The target is sporulation and cell division protein SsgA, from Nocardioidaceae.

Target sequence: MARVVVDTAGWIRGETDAETVEVQMRYDPADPLAVTLAVRGPQGEDTWVFGRDLLADGLRSMVPVGEGAVQVQATSVLTEVSRADSSGAVTVLRLPWWNTREFIRLSQSEVPRGRELCDVDSWVTALTATQEP

Starting antibody Fv, with heavy (HC) and light (LC) chains each numbered sequentially: VH: DVQLQESGPSLVKPSQTLSLTCSVTGDSEISIYYSWIRKFPGNRLEYMGFVYHAGNTNYNPSLKSRISITRDTSKNQYYLDLNSVTTEDTATYYCANLSRHYWGQGTLVTVSA VL: DIVLTQSPATLSVTPGNSVSLSCRASQSDFLFLHWYQQKSHESPRLLIKYAIFQASGIPSRFSGSGSGTDFTLSINSVETEDFGMYFCQQNFPRPTTFGGGTKLEIK

In silico complex, binder last:
């Protein structure tokens, strides 16, 4: 099983104006339930980690999906990922919808949805108190 | 050390199919898609299309009736077929990963009787 | 399709002088714009990605600016190896399109 990496960019909305950021979408089969968005802008770098299924479901929804700090929705040709901090301030990252969909499809071809812990080696490792490969 | 290398014939006769192969080496990560681009005499670049790793394609509408882009992910190879070529298809053909900004060396294909 | 219009078509410059190359897009929102250099018989070389980010290994004399519809590649103190073709390219939204190019030549 291979790691999936998609290099793209997006637009991040802070308190004043949207700005262009570089974004790398990462999926590691060793952490099969999560995705990582590595966001790099002129003002610094940030990493967003959240559920793969949340991203996948949000791609198919014109309304926000998610009950926690991270929500995802599709809008026209974009995927919007919002994240609230502890103060309630919300940052919105806009990504190309097609690139995000292909990232999810590639991740699911490596580790199918609902099969993240069906690997025999993963089961053996979990049963012997090793929780991560 | 990602390398993209185009291969195929340098001369194709009008009405035939131009077939090219892009071989990708040195890439340890799965990439989302690979593209074909051509440069005409006079330095105009034209996007031809791309194929996703999963097999879905996107083609330049001007070429849609004659183009096919396919892949073999086990060989990390990407293929271009352009049917019914004319002398207007004479160009240098490139494969590229435009999301990671890697380009092949290019291969000149001349269409001539 | 997004039309990218580059100007001027040809720019003659004496080495040591600075120049700016223009790329104008037919659409203003959510556009990924890149700048490439291409010398004769070579593959395109990425200079600037996403309008403003310098590509790895590119000399600091190359910089990009602009947003919306108007984008600029600046070359401070042009060197003799900088002569050649310059293209802007966008790859979002679909389909990918290229500008017509600017030829940078020695005066």
């Amino acid at each position: 099983m291979a790691r999936v990496v998609v290099d793209t960019a997006g637009w991040i909305r802070g308190e004043t104006d949207a700005e262009t950021v570089e974004v790398q979408m990462r999926y590691d089969p060793a952490d099969p339930l999560a995705v990582t968005l590595a966001v790099r802008g002129p003002q610094g770098e940030d990493t967003w980690v959240f559920g793969r299924d949340l991203l996948a479901d949000g791609l198919r929804s014109m309304v926000p999906v998610g009950e926690g700090a991270v929500q995802v929705q599709a809008t026209s040709v974009l995927t919007e990922v919002s994240r609230a901090d502890s103060s309630g301030a919300v940052t919105v990252l806009r990504l190309p919808w097609w690139n995000t969909r292909e990232f999810i499809r590639l991740s699911q071809s490596e580790v199918p949805r609902g099969r993240e812990l069906c690997d025999v080696d993963s089961w053996v490792t979990a049963l012997t108190a090793t929780q991560e490969p | 050390d990602v390398q993209l290398q185009e291969s195929g014939p340098s001369l194709v006769k009008p009405s035939q199919t131009l077939s090219l192969t892009c071989s990708v080496t040195g890439d340890s990560e799965i990439s989302i898609y690979y593209s074909w681009i051509r440069k005409f005499p006079g330095n105009r670049l034209e996007y031809m299309g791309f194929v996703y790793h999963a097999g879905n394609t996107n083609y330049n509408p001007s070429l849609k009736s004659r183009i096919s882009i396919t892949r073999d992910t086990s060989k990390n190879q990407y293929y271009l077929d352009l049917n019914s070529v004319t002398t207007e298809d004479t160009a240098t053909y490139y494969c590229a990963n435009l999301s990671r900004h890697y380009w092949g060396q290019g291969t000149l294909v001349t269409v001539s009787a | 399709d997004i039309v990218l219009t580059q100007s001027p078509a040809t720019l003659s410059v004496t080495p040591g002088n600075s120049v700016s190359l223009s790329c104008r897009a037919s659409q203003s929102d959510f556009l990924f714009l890149h700048w490439y250099q291409q010398k004769s018989h070579e593959s395109p070389r990425l200079l600037i990605k996403y309008a403003i980010f310098q590509a790895s290994g590119i000399p600091s004399r190359f910089s990009g600016s602009g947003s919306g519809t108007d984008f600029t590649l600046s070359i401070n103190s042009v060197e003799t190896e900088d002569f050649g073709m310059y293209f802007c390219q966008q790859n979002f939204p679909r389909p990918t399109t290229f500008g017509g190019g600017t030829k940078l030549e020695i005066k």

All structures and binding changes described here are computational predictions, not observations.

## Mutant 1: LC 32

I'd call LC Phe32 to Gly a heavy loser for predicted binding. In the template, our best design so far, this CDR-L1 ring rests against target Ala9, Gly10, Trp11 and Pro96. The mutant has no reliable pose, probably because glycine leaves that hydrophobic patch uncovered.

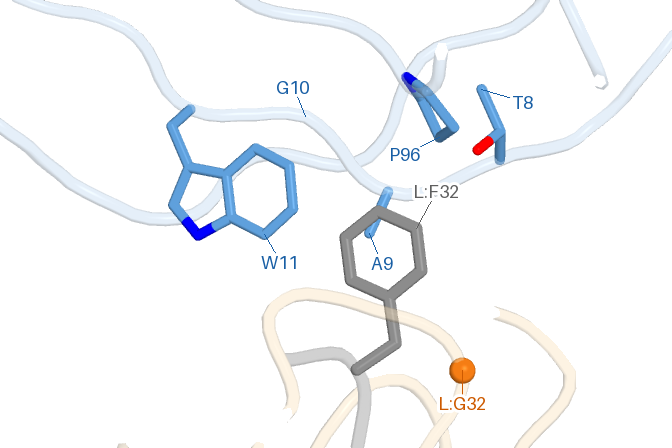
LC Phe32 to Gly near target Ala9, Trp11 and Pro96, with the old side chain gray, the new orange and target residues blue. In every panel, a dashed line is a polar contact in that particular model; only those that persist from model to model count as bonds in the text.

## Mutant 2: HC 32 and 54, LC 30

With HC Ile32 to Trp, HC Ala54 to Asn and LC Phe30 to Asp, predicted affinity falls far below the template's. HC Ile32 normally fits against target Val6, Asn99, Glu102 and Leu106, while HC Ala54 only grazes Glu102. LC Phe30 covers target Trp11, Leu78 and Arg94. No convincing pose emerges. Tryptophan may be too bulky, but we cannot separate the edits.

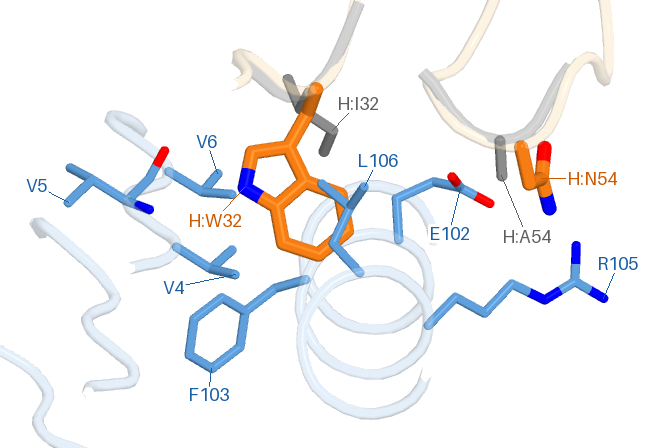
HC Ile32 to Trp and Ala54 to Asn, overlaid on the template's pose, near target Val6, Glu102 and Leu106.

## Mutant 3: LC 30, 31 and 50

Here's the takeaway for LC Phe30 to Val, Leu31 to Gln and Tyr50 to Lys: predicted binding deteriorates sharply. LC Phe30 and, marginally, LC Leu31 touch target Trp11; LC Tyr50 lies on target Thr8, Ala9 and Glu22. Removing both rings plausibly explains the uncertain docking, though no single edit can be blamed.

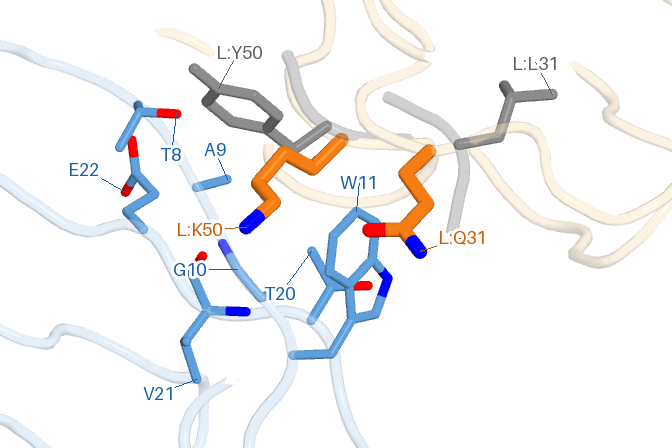
LC Tyr50 to Lys and Leu31 to Gln, overlaid on the template's pose, near target Thr8, Trp11 and Glu22.

## Mutant 4: HC 33 and 56, LC 30

For HC Tyr33 to Thr, HC Asn56 to Asp and LC Phe30 to Asp, the predicted binding call is essentially unchanged. HC Thr33 gives up a faint contact with target Asn99. HC Asp56 forms a salt bridge with target Arg105 but sits near the like-charged Glu102. LC Asp30 keeps target Trp11, loses Leu78 and pairs with Arg94. New charge pairs may offset lost packing.

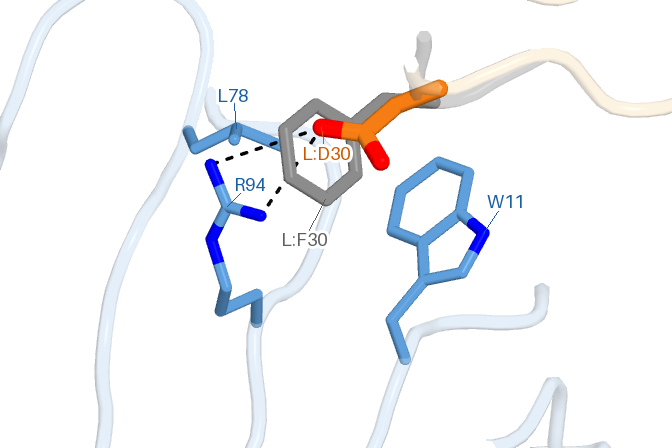
LC Phe30 to Asp beside target Trp11, Leu78 and Arg94.

## Mutant 5: LC 50

For predicted binding, LC Tyr50 to Phe is very harmful. Only a hydroxyl goes, yet the mutant cannot be placed with confidence. The hydroxyl presumably matters, although the old packing against target Thr8, Ala9 and Glu22 does not show why.

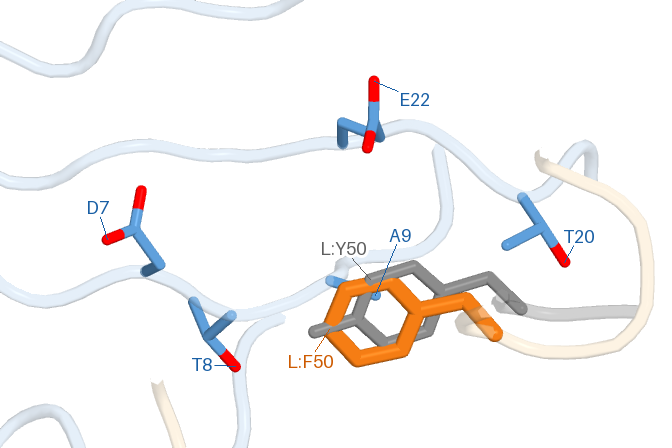
LC Tyr50 to Phe near target Thr8, Ala9 and Glu22.

## Mutant 6: HC 30, LC 32 and 50

I'd call HC Ile30 to Leu, LC Phe32 to His and LC Tyr50 to Trp a predicted loser together. HC Leu30 retains target Ala2, Leu106 and Glu110 and adds a backbone hydrogen bond with Arg3. LC His32 hydrogen-bonds to the target's Ala9 backbone, and LC Trp50 extends to Asp7. These gains don't explain the decline; perhaps polar histidine suits the Trp11 patch poorly.

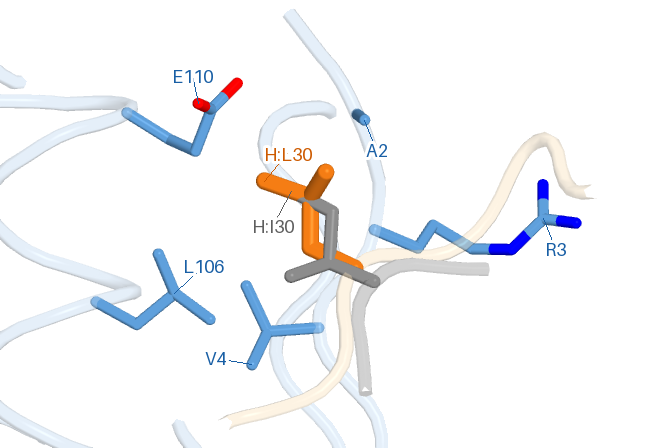
HC Ile30 to Leu near target Ala2, Arg3, Leu106 and Glu110.

## Mutant 7: HC 32 and 99, LC 30

With HC Ile32 to Leu, HC Ser99 to Lys and LC Phe30 to Tyr, predicted affinity drops steeply. No dependable pose remains. HC Ser99 only brushes target Asp7, and a long lysine might crowd that spot despite its complementary charge. The other edits, facing target Val6 and Trp11, could also contribute.

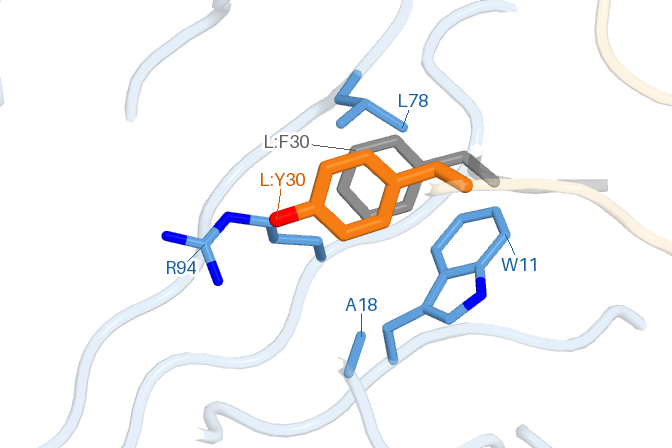
LC Phe30 to Tyr near target Trp11, Leu78 and Arg94.

## Mutant 8: LC 50

The takeaway for LC Tyr50 to Met is that predicted binding deteriorates badly. Docking again becomes uncertain. Taken with phenylalanine, this suggests that hydrophobic bulk alone cannot replace tyrosine against target Thr8, Ala9 and Glu22.

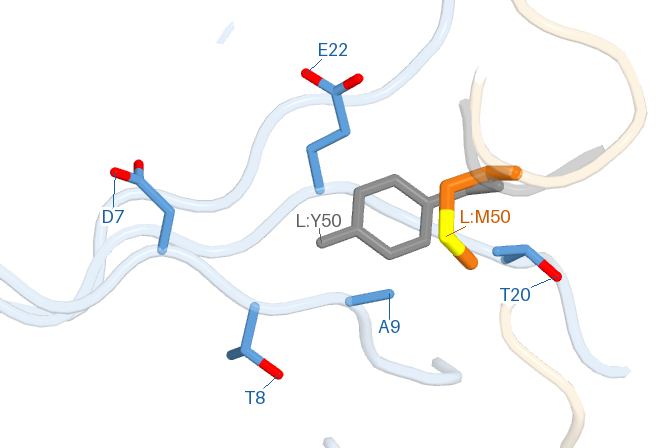
LC Tyr50 to Met near target Thr8, Ala9 and Glu22.

## Mutant 9: HC 32

For HC Ile32 to Leu alone, the predicted call is about level with the template. Leucine keeps target Val6, Asn99 and Glu102 but loses Leu106, while HC Glu29 gains a salt bridge with target Arg3. A similarly sized aliphatic residue seems tolerated, which points to the other edits in mutant 7. The template stays.

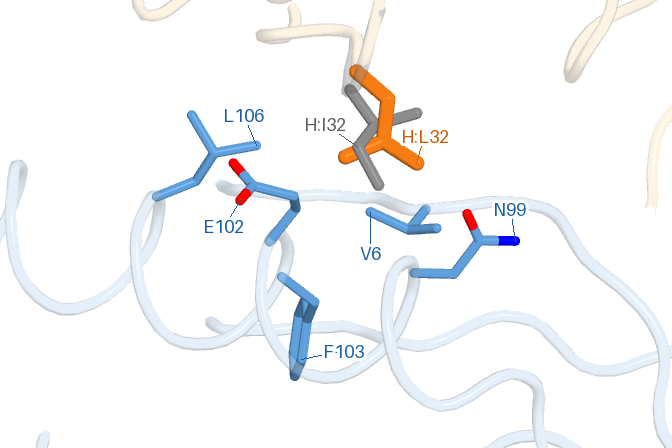
HC Ile32 to Leu near target Val6, Asn99, Glu102 and Leu106.

## Mutant 10: LC 53

For predicted binding, LC Phe53 to Tyr is inconsequential. Packing against target Glu22 and Pro42 gives way to a hydrogen bond with the Thr20 backbone, and LC Tyr50 shifts from target Thr8 to Thr20. The exchange appears roughly even.

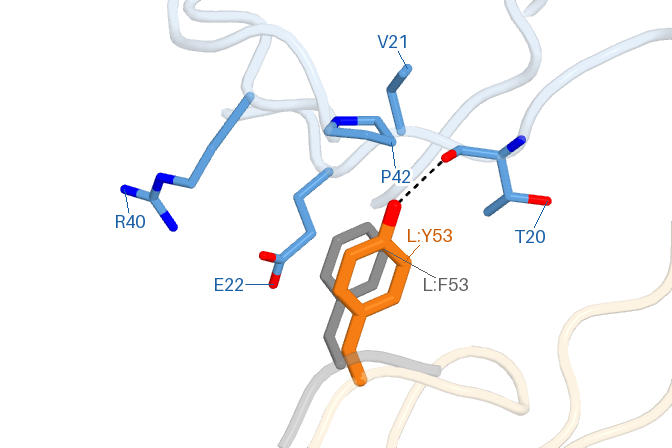
LC Phe53 to Tyr near target Thr20, Glu22 and Pro42.

## Mutant 11: LC 32

I'd call LC Phe32 to Tyr a loser by a wide margin in predicted binding. The mutant finds no trustworthy pose. The site by target Trp11 and Pro96 seems to need a ring, yet may offer neither room nor a partner for a hydroxyl.

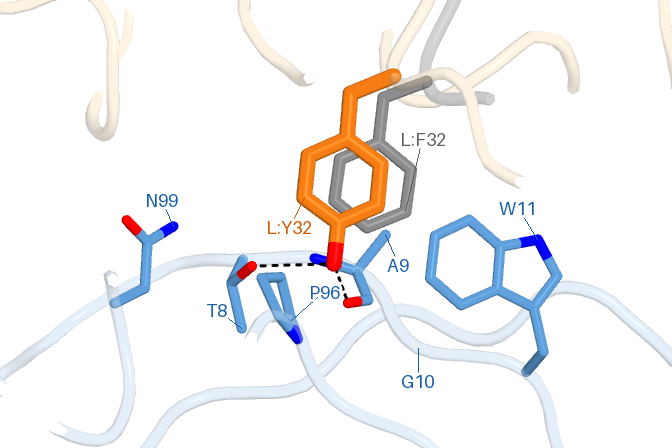
LC Phe32 to Tyr near target Ala9, Trp11 and Pro96.

## Mutant 12: HC 99

With HC Ser99 to Asn, predicted affinity rises far above the template's. Where serine hardly reaches target Asp7, this CDR-H3 asparagine packs against Val6 and Asp7 and hydrogen-bonds to the Asp7 backbone. HC Ile30 also gains target Val4 and a backbone hydrogen bond with Val5, while the light chain's packing rearranges. The short amide probably helps secure this target strand. This mutant becomes the template.

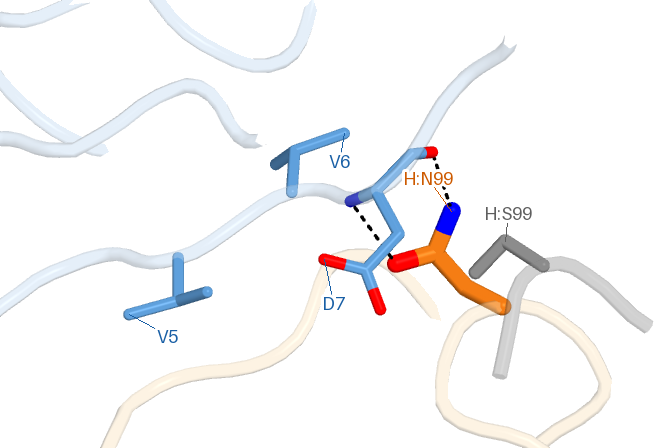
HC Ser99 to Asn beside target Val5, Val6 and Asp7.

## Mutant 13: HC 30 and 53, LC 50

The takeaway for HC Ile30 to Asp, HC His53 to Tyr and LC Tyr50 to Glu is a severe loss of predicted binding. In the template, HC Ile30 touches target Ala2, Val4, Leu106 and Glu110, HC His53 meets Leu106, and LC Tyr50 hydrogen-bonds to the Thr8 backbone. The mutant's placement is unresolved. Adding acids near target Glu110 and Glu22 may cause repulsion, but no edit is isolated.

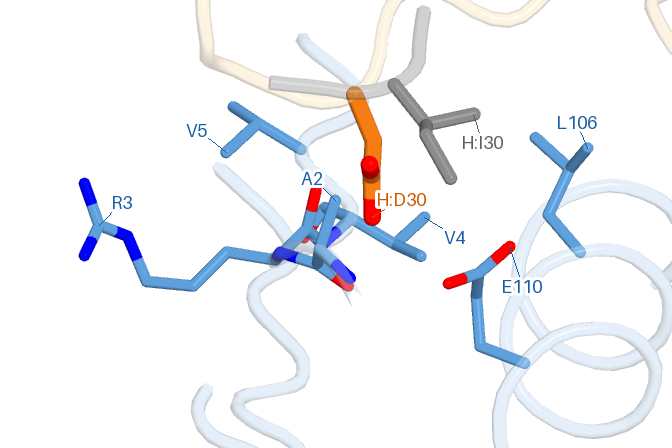
HC Ile30 to Asp, overlaid on the template's pose, near target Val4, Leu106 and Glu110.

## Mutant 14: HC 29

For HC Glu29 to Ser, the predicted call is little changed. Serine still touches target Arg3 but loses the salt bridge to it and the packing against Val5. That charge pair appears dispensable, and the template stays.

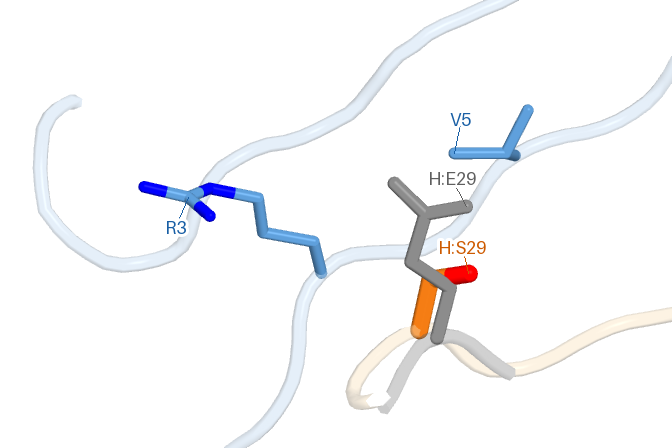
HC Glu29 to Ser beside target Arg3 and Val5.

## Mutant 15: HC 100

For predicted binding, HC Arg100 to Tyr is strongly harmful. Tyrosine hydrogen-bonds to target Asp7 and the Val5 backbone, but cannot reproduce arginine's salt bridge with Asp7. HC Ile30 also loses its hold on target Ala2, Arg3 and Val4. Unlike the previous charge pair, this one probably anchors the strand.

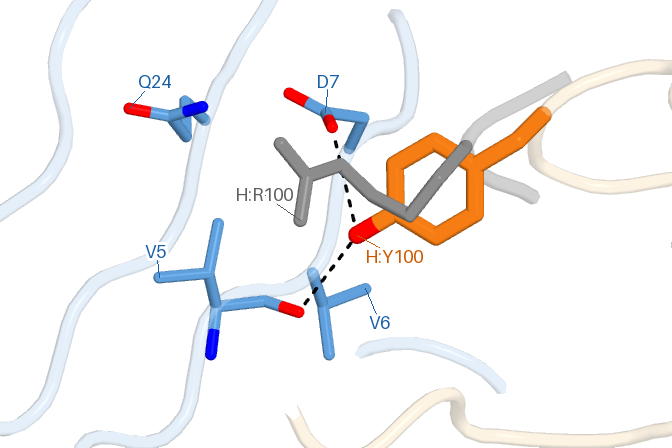
HC Arg100 to Tyr beside target Val5 and Asp7.

## Mutant 16: HC 32 and 53, LC 94

I'd call HC Ile32 to Leu, HC His53 to Pro and LC Arg94 to Pro a predicted winner together. HC Leu32 keeps target Val6 but releases Glu102 and Leu106, HC Pro53 retains Leu106, and LC Pro94 lets go of Trp98. Meanwhile, HC Ser31 and LC Tyr50 gain hydrogen bonds to the target backbone at Val5 and Asp7, respectively. The prolines may stiffen their loops favorably, though no edit earns individual credit. All three carry forward.

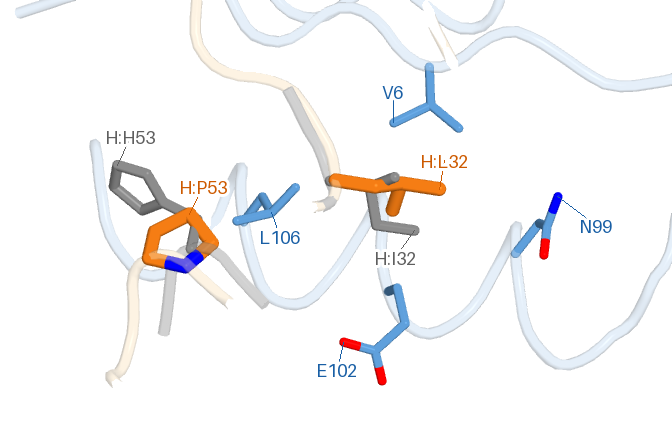
HC Ile32 to Leu and His53 to Pro near target Val6, Glu102 and Leu106.

## What the target wants

The best design combines mutants 12 and 16. Its predicted binding is far better than the starting design's, with moderate confidence in the interface.

Final sequence: VH: DVQLQESGPSLVKPSQTLSLTCSVTGDSEISLYYSWIRKFPGNRLEYMGFVYPAGNTNYNPSLKSRISITRDTSKNQYYLDLNSVTTEDTATYYCANLNRHYWGQGTLVTVSA VL: DIVLTQSPATLSVTPGNSVSLSCRASQSDFLFLHWYQQKSHESPRLLIKYAIFQASGIPSRFSGSGSGTDFTLSINSVETEDFGMYFCQQNFPPPTTFGGGTKLEIK

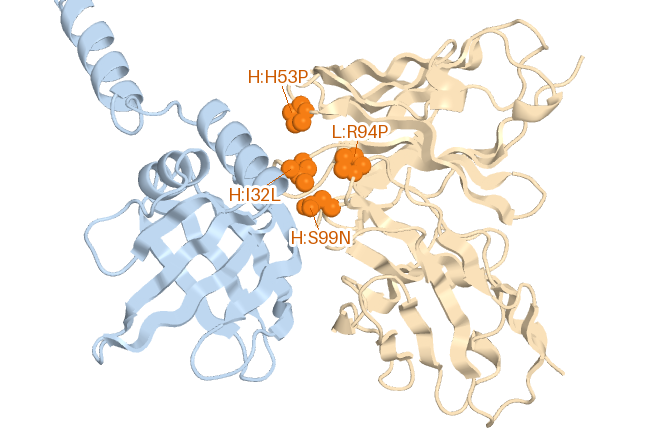
The final complex, with the target pale blue, the binder pale orange and side chains that differ from the start as orange spheres.

The predictions favor a binder that hydrogen-bonds along the target's backbone from Arg3 to Thr8, using HC Ile30, HC Ser31, HC Asn99 and LC Tyr50. Around target Asp7, they prefer a short amide at HC 99 and a positively charged arginine at HC 100. Aliphatic residues at HC 30 and 32 cover target Leu106 and Val6, and LC Phe32 suits the Trp11 and Pro96 patch. HC 29 and LC 53 allow some variation.

They argue against removing or hydroxylating the LC Phe32 ring, replacing LC Tyr50 with a purely hydrophobic residue, or trading the salt bridge at target Asp7 for neutral hydrogen bonds. Tryptophan at HC 32, lysine at HC 99 and aspartate at HC 30 are also suspect, though each appears only alongside other edits.